Scientist: The target is beta-soluble NSF attachment protein from Sauria, possibly a single domain of it: SANKCLLKVAGYAAQLEQYQKAVEIFEQVGTSTMDNPLLKHSAKDYFFKAALCHFLVDELNAKLALEKYEEMFPAFTDSRECKLLKKLLEAHEEQNCEAYTEAVKEFDSISRLDQWLTTMLLRIKKSIQGESEGDLK

The starting minibinder is: DIERLVEEIEEIKEEIKELIERFLENAEIVLQAEDEGGDGDDASEAENILEEIFDEIDDAIWELEEWYREYQELQREREEGERRN

In silico complex, binder last:
């Protein structure tokens, strides 16, 4: 109950670009739930959202966070969310907007993206497009 | 005008940040009270207070999105008018 409210507030903090505050909440809830057999499936979502917030700070923060989350929560490595994050980091590093978009579309086709995730993923994509605008009009 | 919309957007953003801070402060108090063996009456009342603050945040977010939409439309209309002249 309290965690549910905390998660919603973390989402709003991220919308207002208070990414560090959002990270702190998502990581706290993720850490508190990752050892609970009934709740560990939810923990992957919280670490996923935290990683996206790190990504919005910069690419290096996202890479470091991902390594940390895989060490803390080994089951995260096999999640679709972690696999998506790795694809997004590779596409972002290569400045490949098309690979980024295809990875997001593939994920969305299996696990429907909500509005919050779409917003965060588009914000990250814009940093690629700003660096890639020479290819487009 | 656009300058007034920018002021409104900045004001509502600050309001939301303050509401988020209030929410988190109250959530910490509620969780601490529940740990100390509260029997539900205080916890239930505190949860209602948190829900009210959350609803205020939700309403303010909606208003912010509306202000952004208006701002973007005015920017587009200004750019179109300049191109015609």
């Amino acid at each position: 109950s309290a965690n549910k409210c905390l998660l919603k507030v973390a989402g709003y903090a991220a919308q207002l670009e208070q990414y560090q505050k959002a990270v702190e909440i998502f990581e706290q809830v993720g850490t508190s739930t990752m050892d609970n057999p009934l709740l560990k499936h939810s923990a992957k979502d919280y670490f996923f959202k935290a990683a996206l917030c790190h990504f919005l700070v910069d690419e290096l923060n996202a890479k470091l966070a991902l390594e940390k989350y895989e060490e803390m929560f080994p089951a995260f490595t096999d999640s679709r969310e972690c696999k998506l994050l790795k694809k997004l980091l590779e596409a972002h590093e290569e400045q490949n907007c098309e690979a980024y978009t295809e990875a997001v579309k593939e994920f969305d086709s299996i696990s429907r993206l909500d509005q919050w995730l779409t917003t965060m993923l588009l914000r990250i994509k814009k940093s690629i497009q700003g660096e890639s605008e020479g290819d487009l009009k | 005008d656009i300058e007034r919309l920018v002021e409104e957007i900045e004001e509502i953003k600050e309001e939301i940040k303050e509401l988020i801070e209030r929410f988190l402060e109250n959530a910490e108090i509620v969780l601490q009270a529940e740990d100390e063996g509260g029997d539900g009456d205080d916890a239930s009342e505190a949860e209602n207070i948190l829900e009210e603050i959350f609803d205020e945040i939700d309403d303010a977010i909606w208003e912010l999105e509306e202000w952004y939409r208006e701002y973007q439309e005015l920017q587009r209309e200004r750019e179109e008018g300049e191109r015609r002249n």

Colleague: Every structure and effect on binding here comes from computation, not experiment.

Scientist: Is the binder with K17Q, F23L and E47S predicted to bind more strongly than the starting design?

Colleague: No, more weakly. Lys17 and Phe23 sit in the binder's first helix and Glu47 in its second. Neither design settles into a reliable position on the target, so contacts cannot explain the loss. The start remains the incumbent, our best design so far.

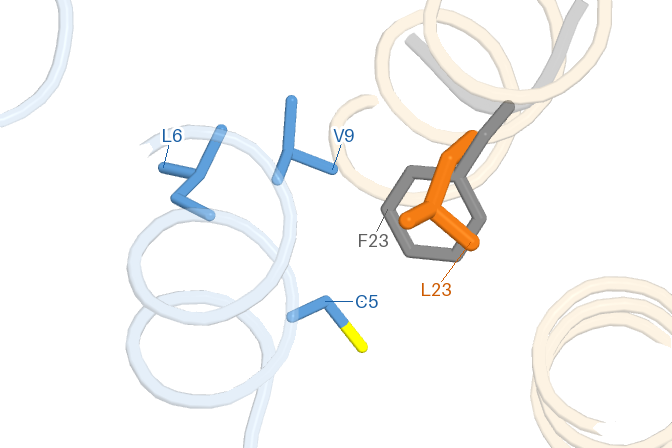
The binder's F23L substitution near target Cys5, Leu6 and Val9, with the old side chain gray, the new one orange and target residues blue. Throughout, dashed lines are the polar contacts of just the one model drawn; some don't hold up in repeat predictions, and the text doesn't count them.

Scientist: What's the predicted outcome of I16Q, F23N and E47D?

Colleague: A reduction in binding. Two hydrophobic side chains in the first helix turn polar, which might remove useful nonpolar surface, but the binder's placement is still uncertain.

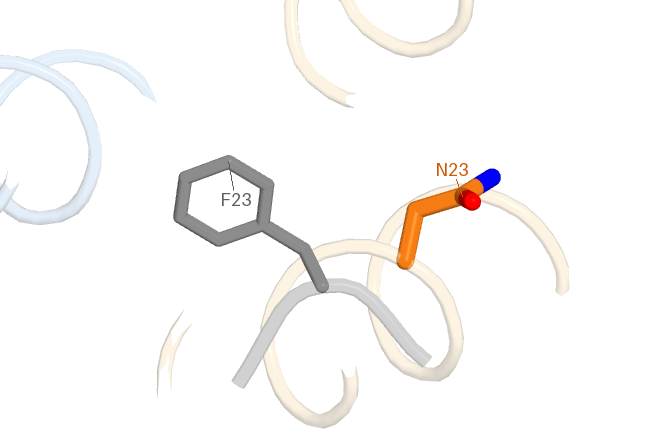
F23N, with the old binder overlaid on the new pose and no target residue near enough to draw.

Scientist: Is the candidate with K13R, I20L and F23H an improvement over the incumbent?

Colleague: No, it's a predicted step backward. The first two substitutions are conservative, while histidine puts a more polar ring at position 23. Without a trustworthy complex, I can't apportion the loss.

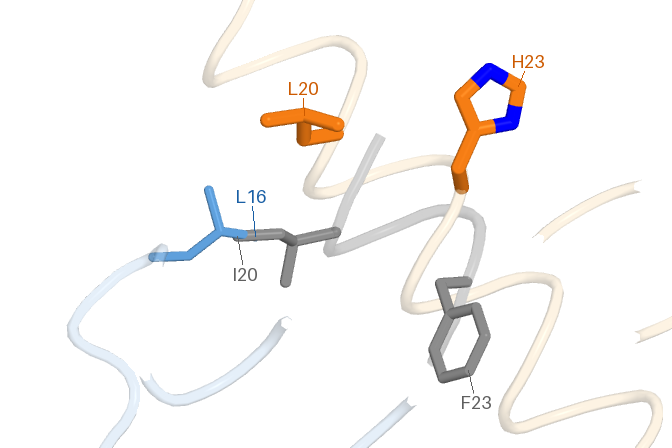
I20L and F23H near target Leu16, with the old binder overlaid on the new pose.

Scientist: Assume I57F is introduced. Is binding predicted to drop?

Colleague: Yes, it is. An aromatic ring replaces a branched side chain in the second helix. The binder still finds no definite placement, so the reason is unclear.

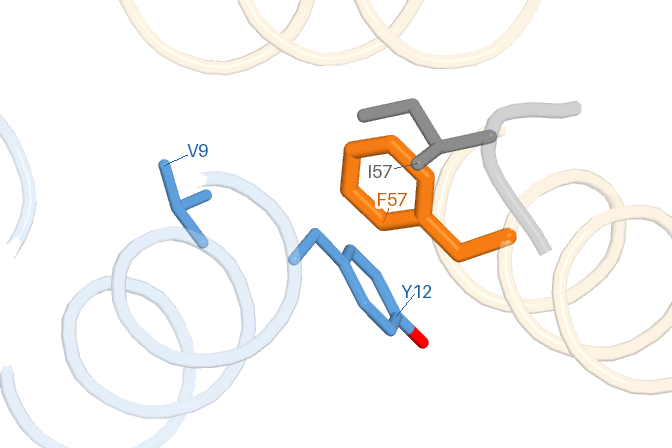
I57F beside target Val9 and Tyr12.

Scientist: Do K17Q, F23N and L64R make a stronger binder in the model?

Colleague: No, a weaker one. The first helix loses a charge and an aromatic ring, and the second trades leucine for a positive charge. There are again no dependable contacts to interpret.

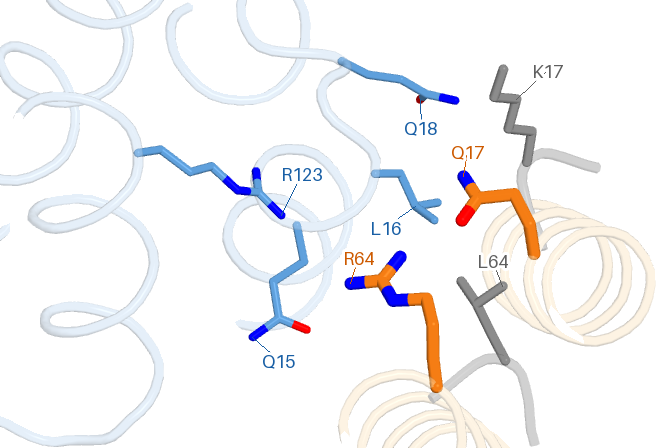
L64R and K17Q with target Gln15, Leu16, Gln18 and Arg123.

Scientist: What happens to predicted binding with F23H, L24I and L64A?

Colleague: It falls. These substitutions add polarity at 23, shift the branching at 24 and shorten 64, but the docking stays too uncertain to say which matters.

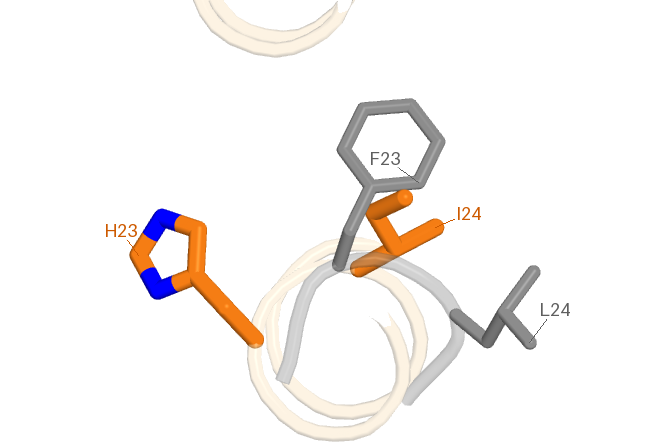
F23H and L24I, with the old binder overlaid on the new pose and no target residue within drawing range.

Scientist: Would A27F improve on the incumbent?

Colleague: Yes, it's a predicted improvement, and a credible complex now appears. The new phenylalanine in the binder's first helix rests against target Ala2 and Leu6. Its ring probably covers a hydrophobic patch that alanine is too short to reach, helping to anchor the binder. This candidate becomes the incumbent.

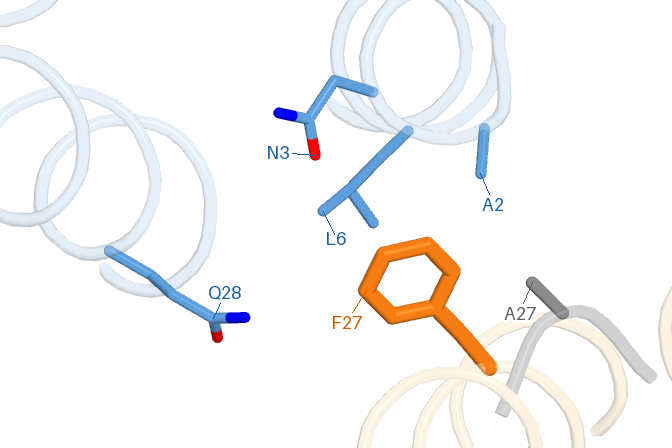
A27F with target Ala2, Asn3, Leu6 and Gln28.

Scientist: Suppose we add K17I and E25V. Is binding expected to drop?

Colleague: No, it's expected to rise. Binder Ile17 touches target Leu16 and Gln18, just as the lysine does, but a nonpolar side chain plausibly suits that leucine better. Binder position 25 has no lasting contact either way, while binder Glu21 picks up target Lys21. Neither substitution can take sole credit, and both carry forward.

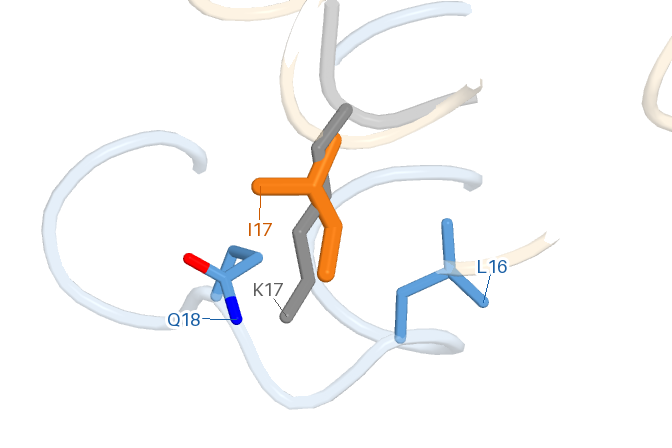
K17I beside target Leu16 and Gln18.

Scientist: Is the candidate with L24F, F27L and L64Y predicted to be a stronger binder?

Colleague: No, far weaker, and the binder loses its defined placement. In the incumbent, binder Leu24 lies against target Lys21 and Ile25, Phe27 meets target Leu6 and Gln28, and Leu64 grazes target Leu16. Enlarging two of these side chains while shrinking the other could spoil the fit in several ways. We keep the incumbent.

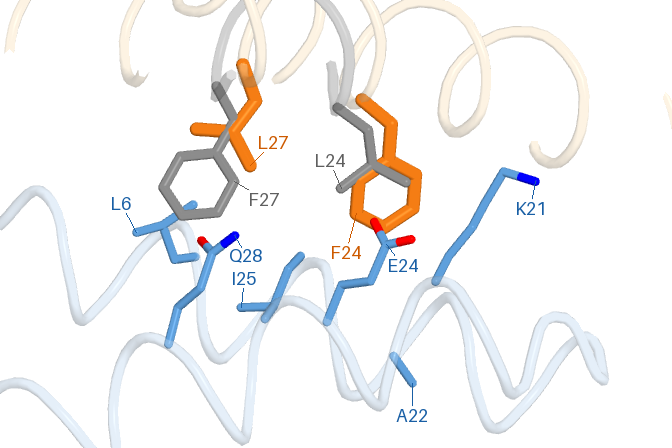
L24F and F27L among target Leu6, Lys21, Ala22, Glu24, Ile25 and Gln28.

Scientist: What's the computed binding outcome of E28A?

Colleague: An improvement. Glu28, in the binder's first helix, sits close to target Glu24, bringing negative charges together. Alanine makes no persistent contact, so the gain likely comes from relieving repulsion. This is the new incumbent.

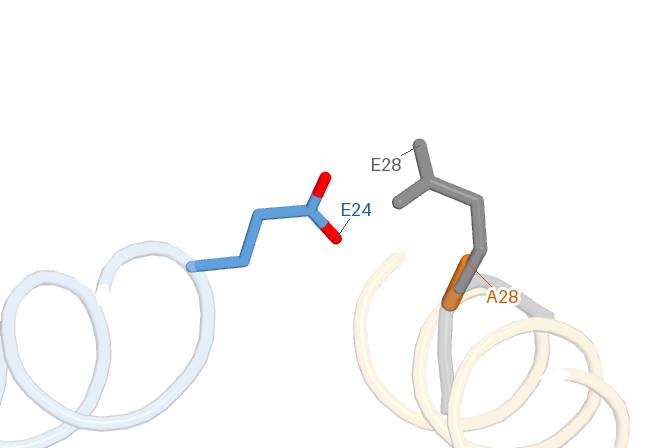
E28A near target Glu24.

Scientist: Is L24F on its own an improvement?

Colleague: No, it's a large step backward in predicted binding. The binder's leucine fits against target Lys21 and Ile25, whereas phenylalanine leaves no reliable complex. The space seems unable to accept a bulky, flat ring. This substitution could by itself account for the earlier collapse with F27L and L64Y.

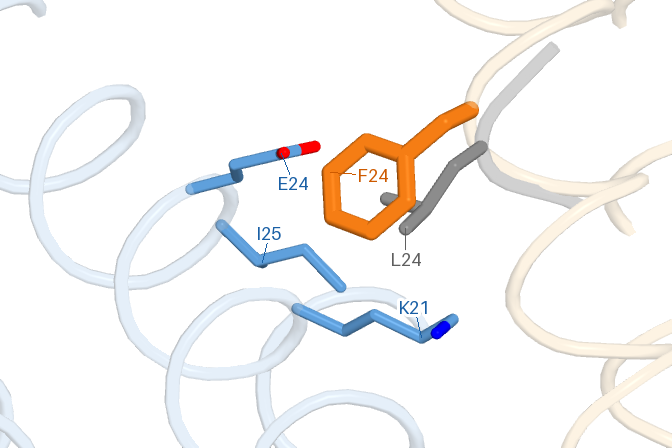
L24F near target Lys21, Glu24 and Ile25, with the variant overlaid on the earlier design's pose.

Scientist: Assume E21N, D58E and E65N go in together. Does predicted binding drop?

Colleague: No, it rises. In the binder's second helix, Glu58 keeps the aspartate's hydrogen bond to target Tyr12 and also leans against that residue, perhaps thanks to its extra methylene. Asn65 forms a hydrogen bond to target Gln15, where the glutamate has no regular partner. Binder Asn21 only brushes target Lys21, loosening that contact.

The first helix's contacts shift too. Binder Ile20 gains target Tyr12 and Phe27 regains target Ala2, while Leu24 loses target Lys21, and Phe27 and Leu31 lose target Gln28. The credit belongs to the set, and all three substitutions enter the incumbent.

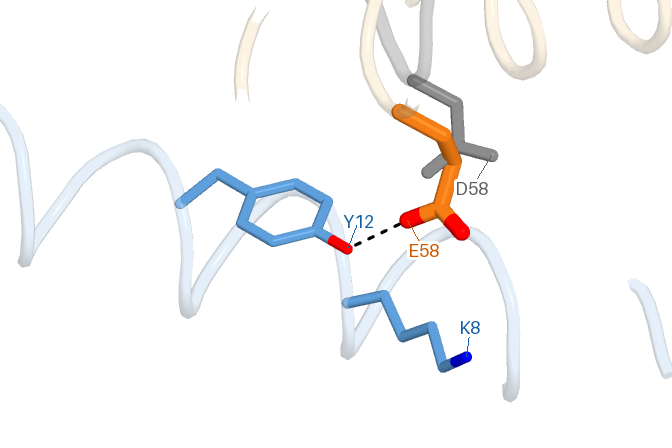
D58E with target Lys8 and Tyr12.

Scientist: Does R83G give a stronger binder in the prediction?

Colleague: No, an equivalent one. Position 83 is at the far end of the binder's second helix, and neither arginine nor glycine holds a contact with the target. Arg83 stays.

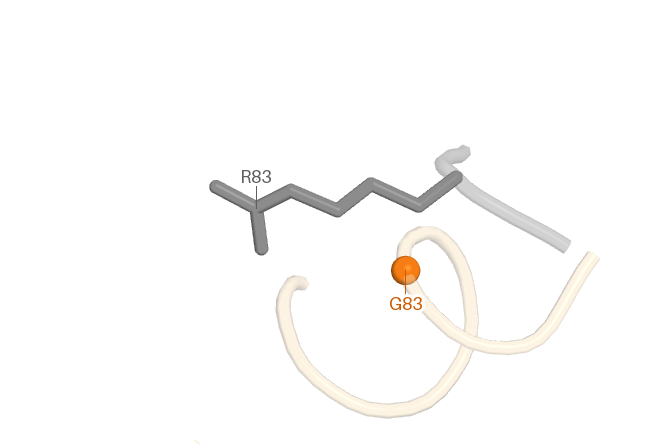
R83G, with no target residue close enough to show.

Scientist: What does I9L do to modelled binding?

Colleague: It reduces it. Ile9, early in the binder's first helix, touches Leu136 in a loop at the target's C-terminal end, and leucine loses that contact. The two side chains are isomers, so shape probably matters beyond hydrophobicity. We keep isoleucine.

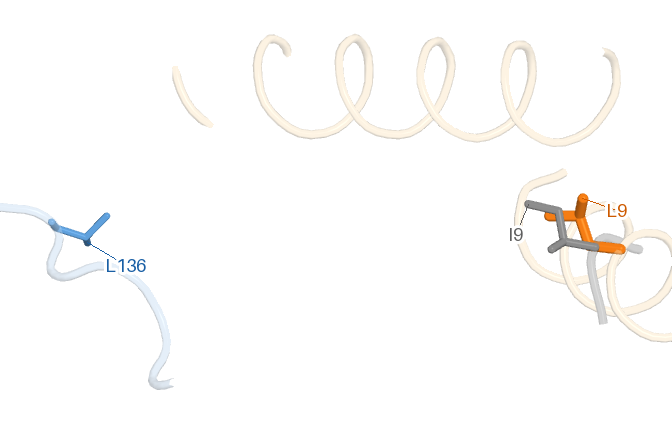
I9L near target Leu136.

Scientist: Is F23L alone an improvement over the incumbent?

Colleague: No, it's predicted to be a major setback. Binder Phe23 spans Cys5, Leu6 and Val9 on a target helix, and with leucine the docking becomes uncertain. The broad ring appears necessary to cover that nonpolar surface. Every early candidate that replaces Phe23 also loses ground, though each carries other substitutions.

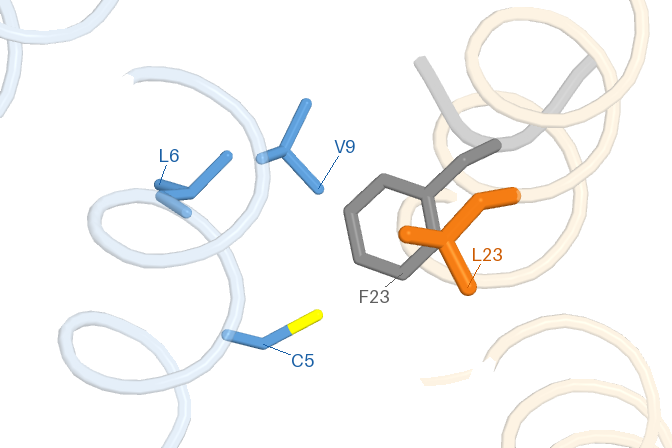
F23L against target Cys5, Leu6 and Val9.

Scientist: If F54V is introduced, is binding predicted to drop?

Colleague: No, it's predicted to stay about level. Phe54, in the binder's second helix, contacts target Cys5, Lys8 and Val9, while valine reaches only Cys5. Binder Leu24 also loses target Ile25. However, binder Glu58 gains a salt bridge with target Lys8, which may offset those losses. The incumbent keeps Phe54.

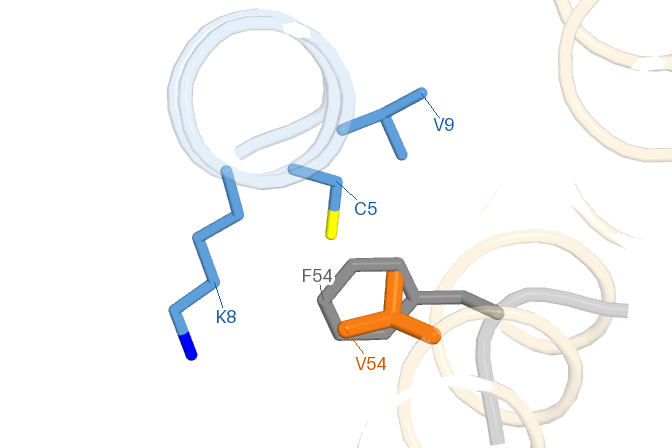
F54V with target Cys5, Lys8 and Val9.

Scientist: Is the candidate with F27Y, Q32R and I61V expected to bind more strongly?

Colleague: No, about equally. Binder Tyr27 keeps target Leu6 and trades the Ala2 contact for a hydrogen bond to target Asn3. Binder position 32 stays out of steady contact, and Val61 touches target Tyr12 as isoleucine does. The main contacts survive, which may explain the tie, although opposing effects could cancel. The incumbent stands.

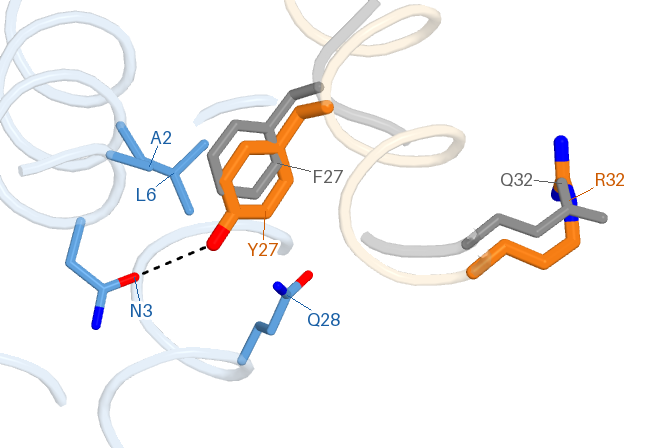
F27Y and Q32R, with target Ala2, Asn3, Leu6 and Gln28.

Scientist: Which design is best overall?

Colleague: The one combining K17I, E21N, E25V, A27F, E28A, D58E and E65N. Its predicted binding is far better than the start's, and its interface is modelled with confidence.

Its sequence is: DIERLVEEIEEIKEEIIELINRFLVNFAIVLQAEDEGGDGDDASEAENILEEIFDEIEDAIWELNEWYREYQELQREREEGERRN

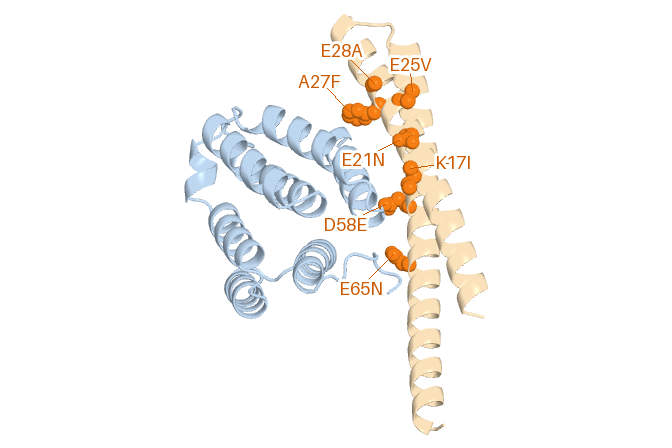
The whole final complex, with the target pale blue, the binder pale orange and side chains that differ from the start as orange spheres.

Scientist: What does this target want from a binder?

Colleague: The predictions favor a hydrophobic face along the binder's first helix. That means phenylalanine at 23 over target Cys5, Leu6 and Val9, an aromatic ring at 27 by target Leu6, and leucine at 24 against target Ile25. Binder Ile20 covers target Val9, Tyr12 and Ala13, while Lys13, Ile16 and Ile17 gather around target Leu16.

On the second helix, they favor surrounding target Tyr12 with nonpolar side chains at 57 and 61 and a hydrogen-bonding glutamate at 58, with Asn65 reaching target Gln15, although those polar choices are only assessed together. Position 54 tolerates valine as well as phenylalanine. Binder Ile9, Tyr68 and Tyr71 hold target Leu136, with Tyr71 also hydrogen bonding to its backbone.

The predictions argue against replacing the ring at 23, adding a ring at 24, swapping Ile9 for leucine, or leaving a negative charge at binder position 28 beside target Glu24.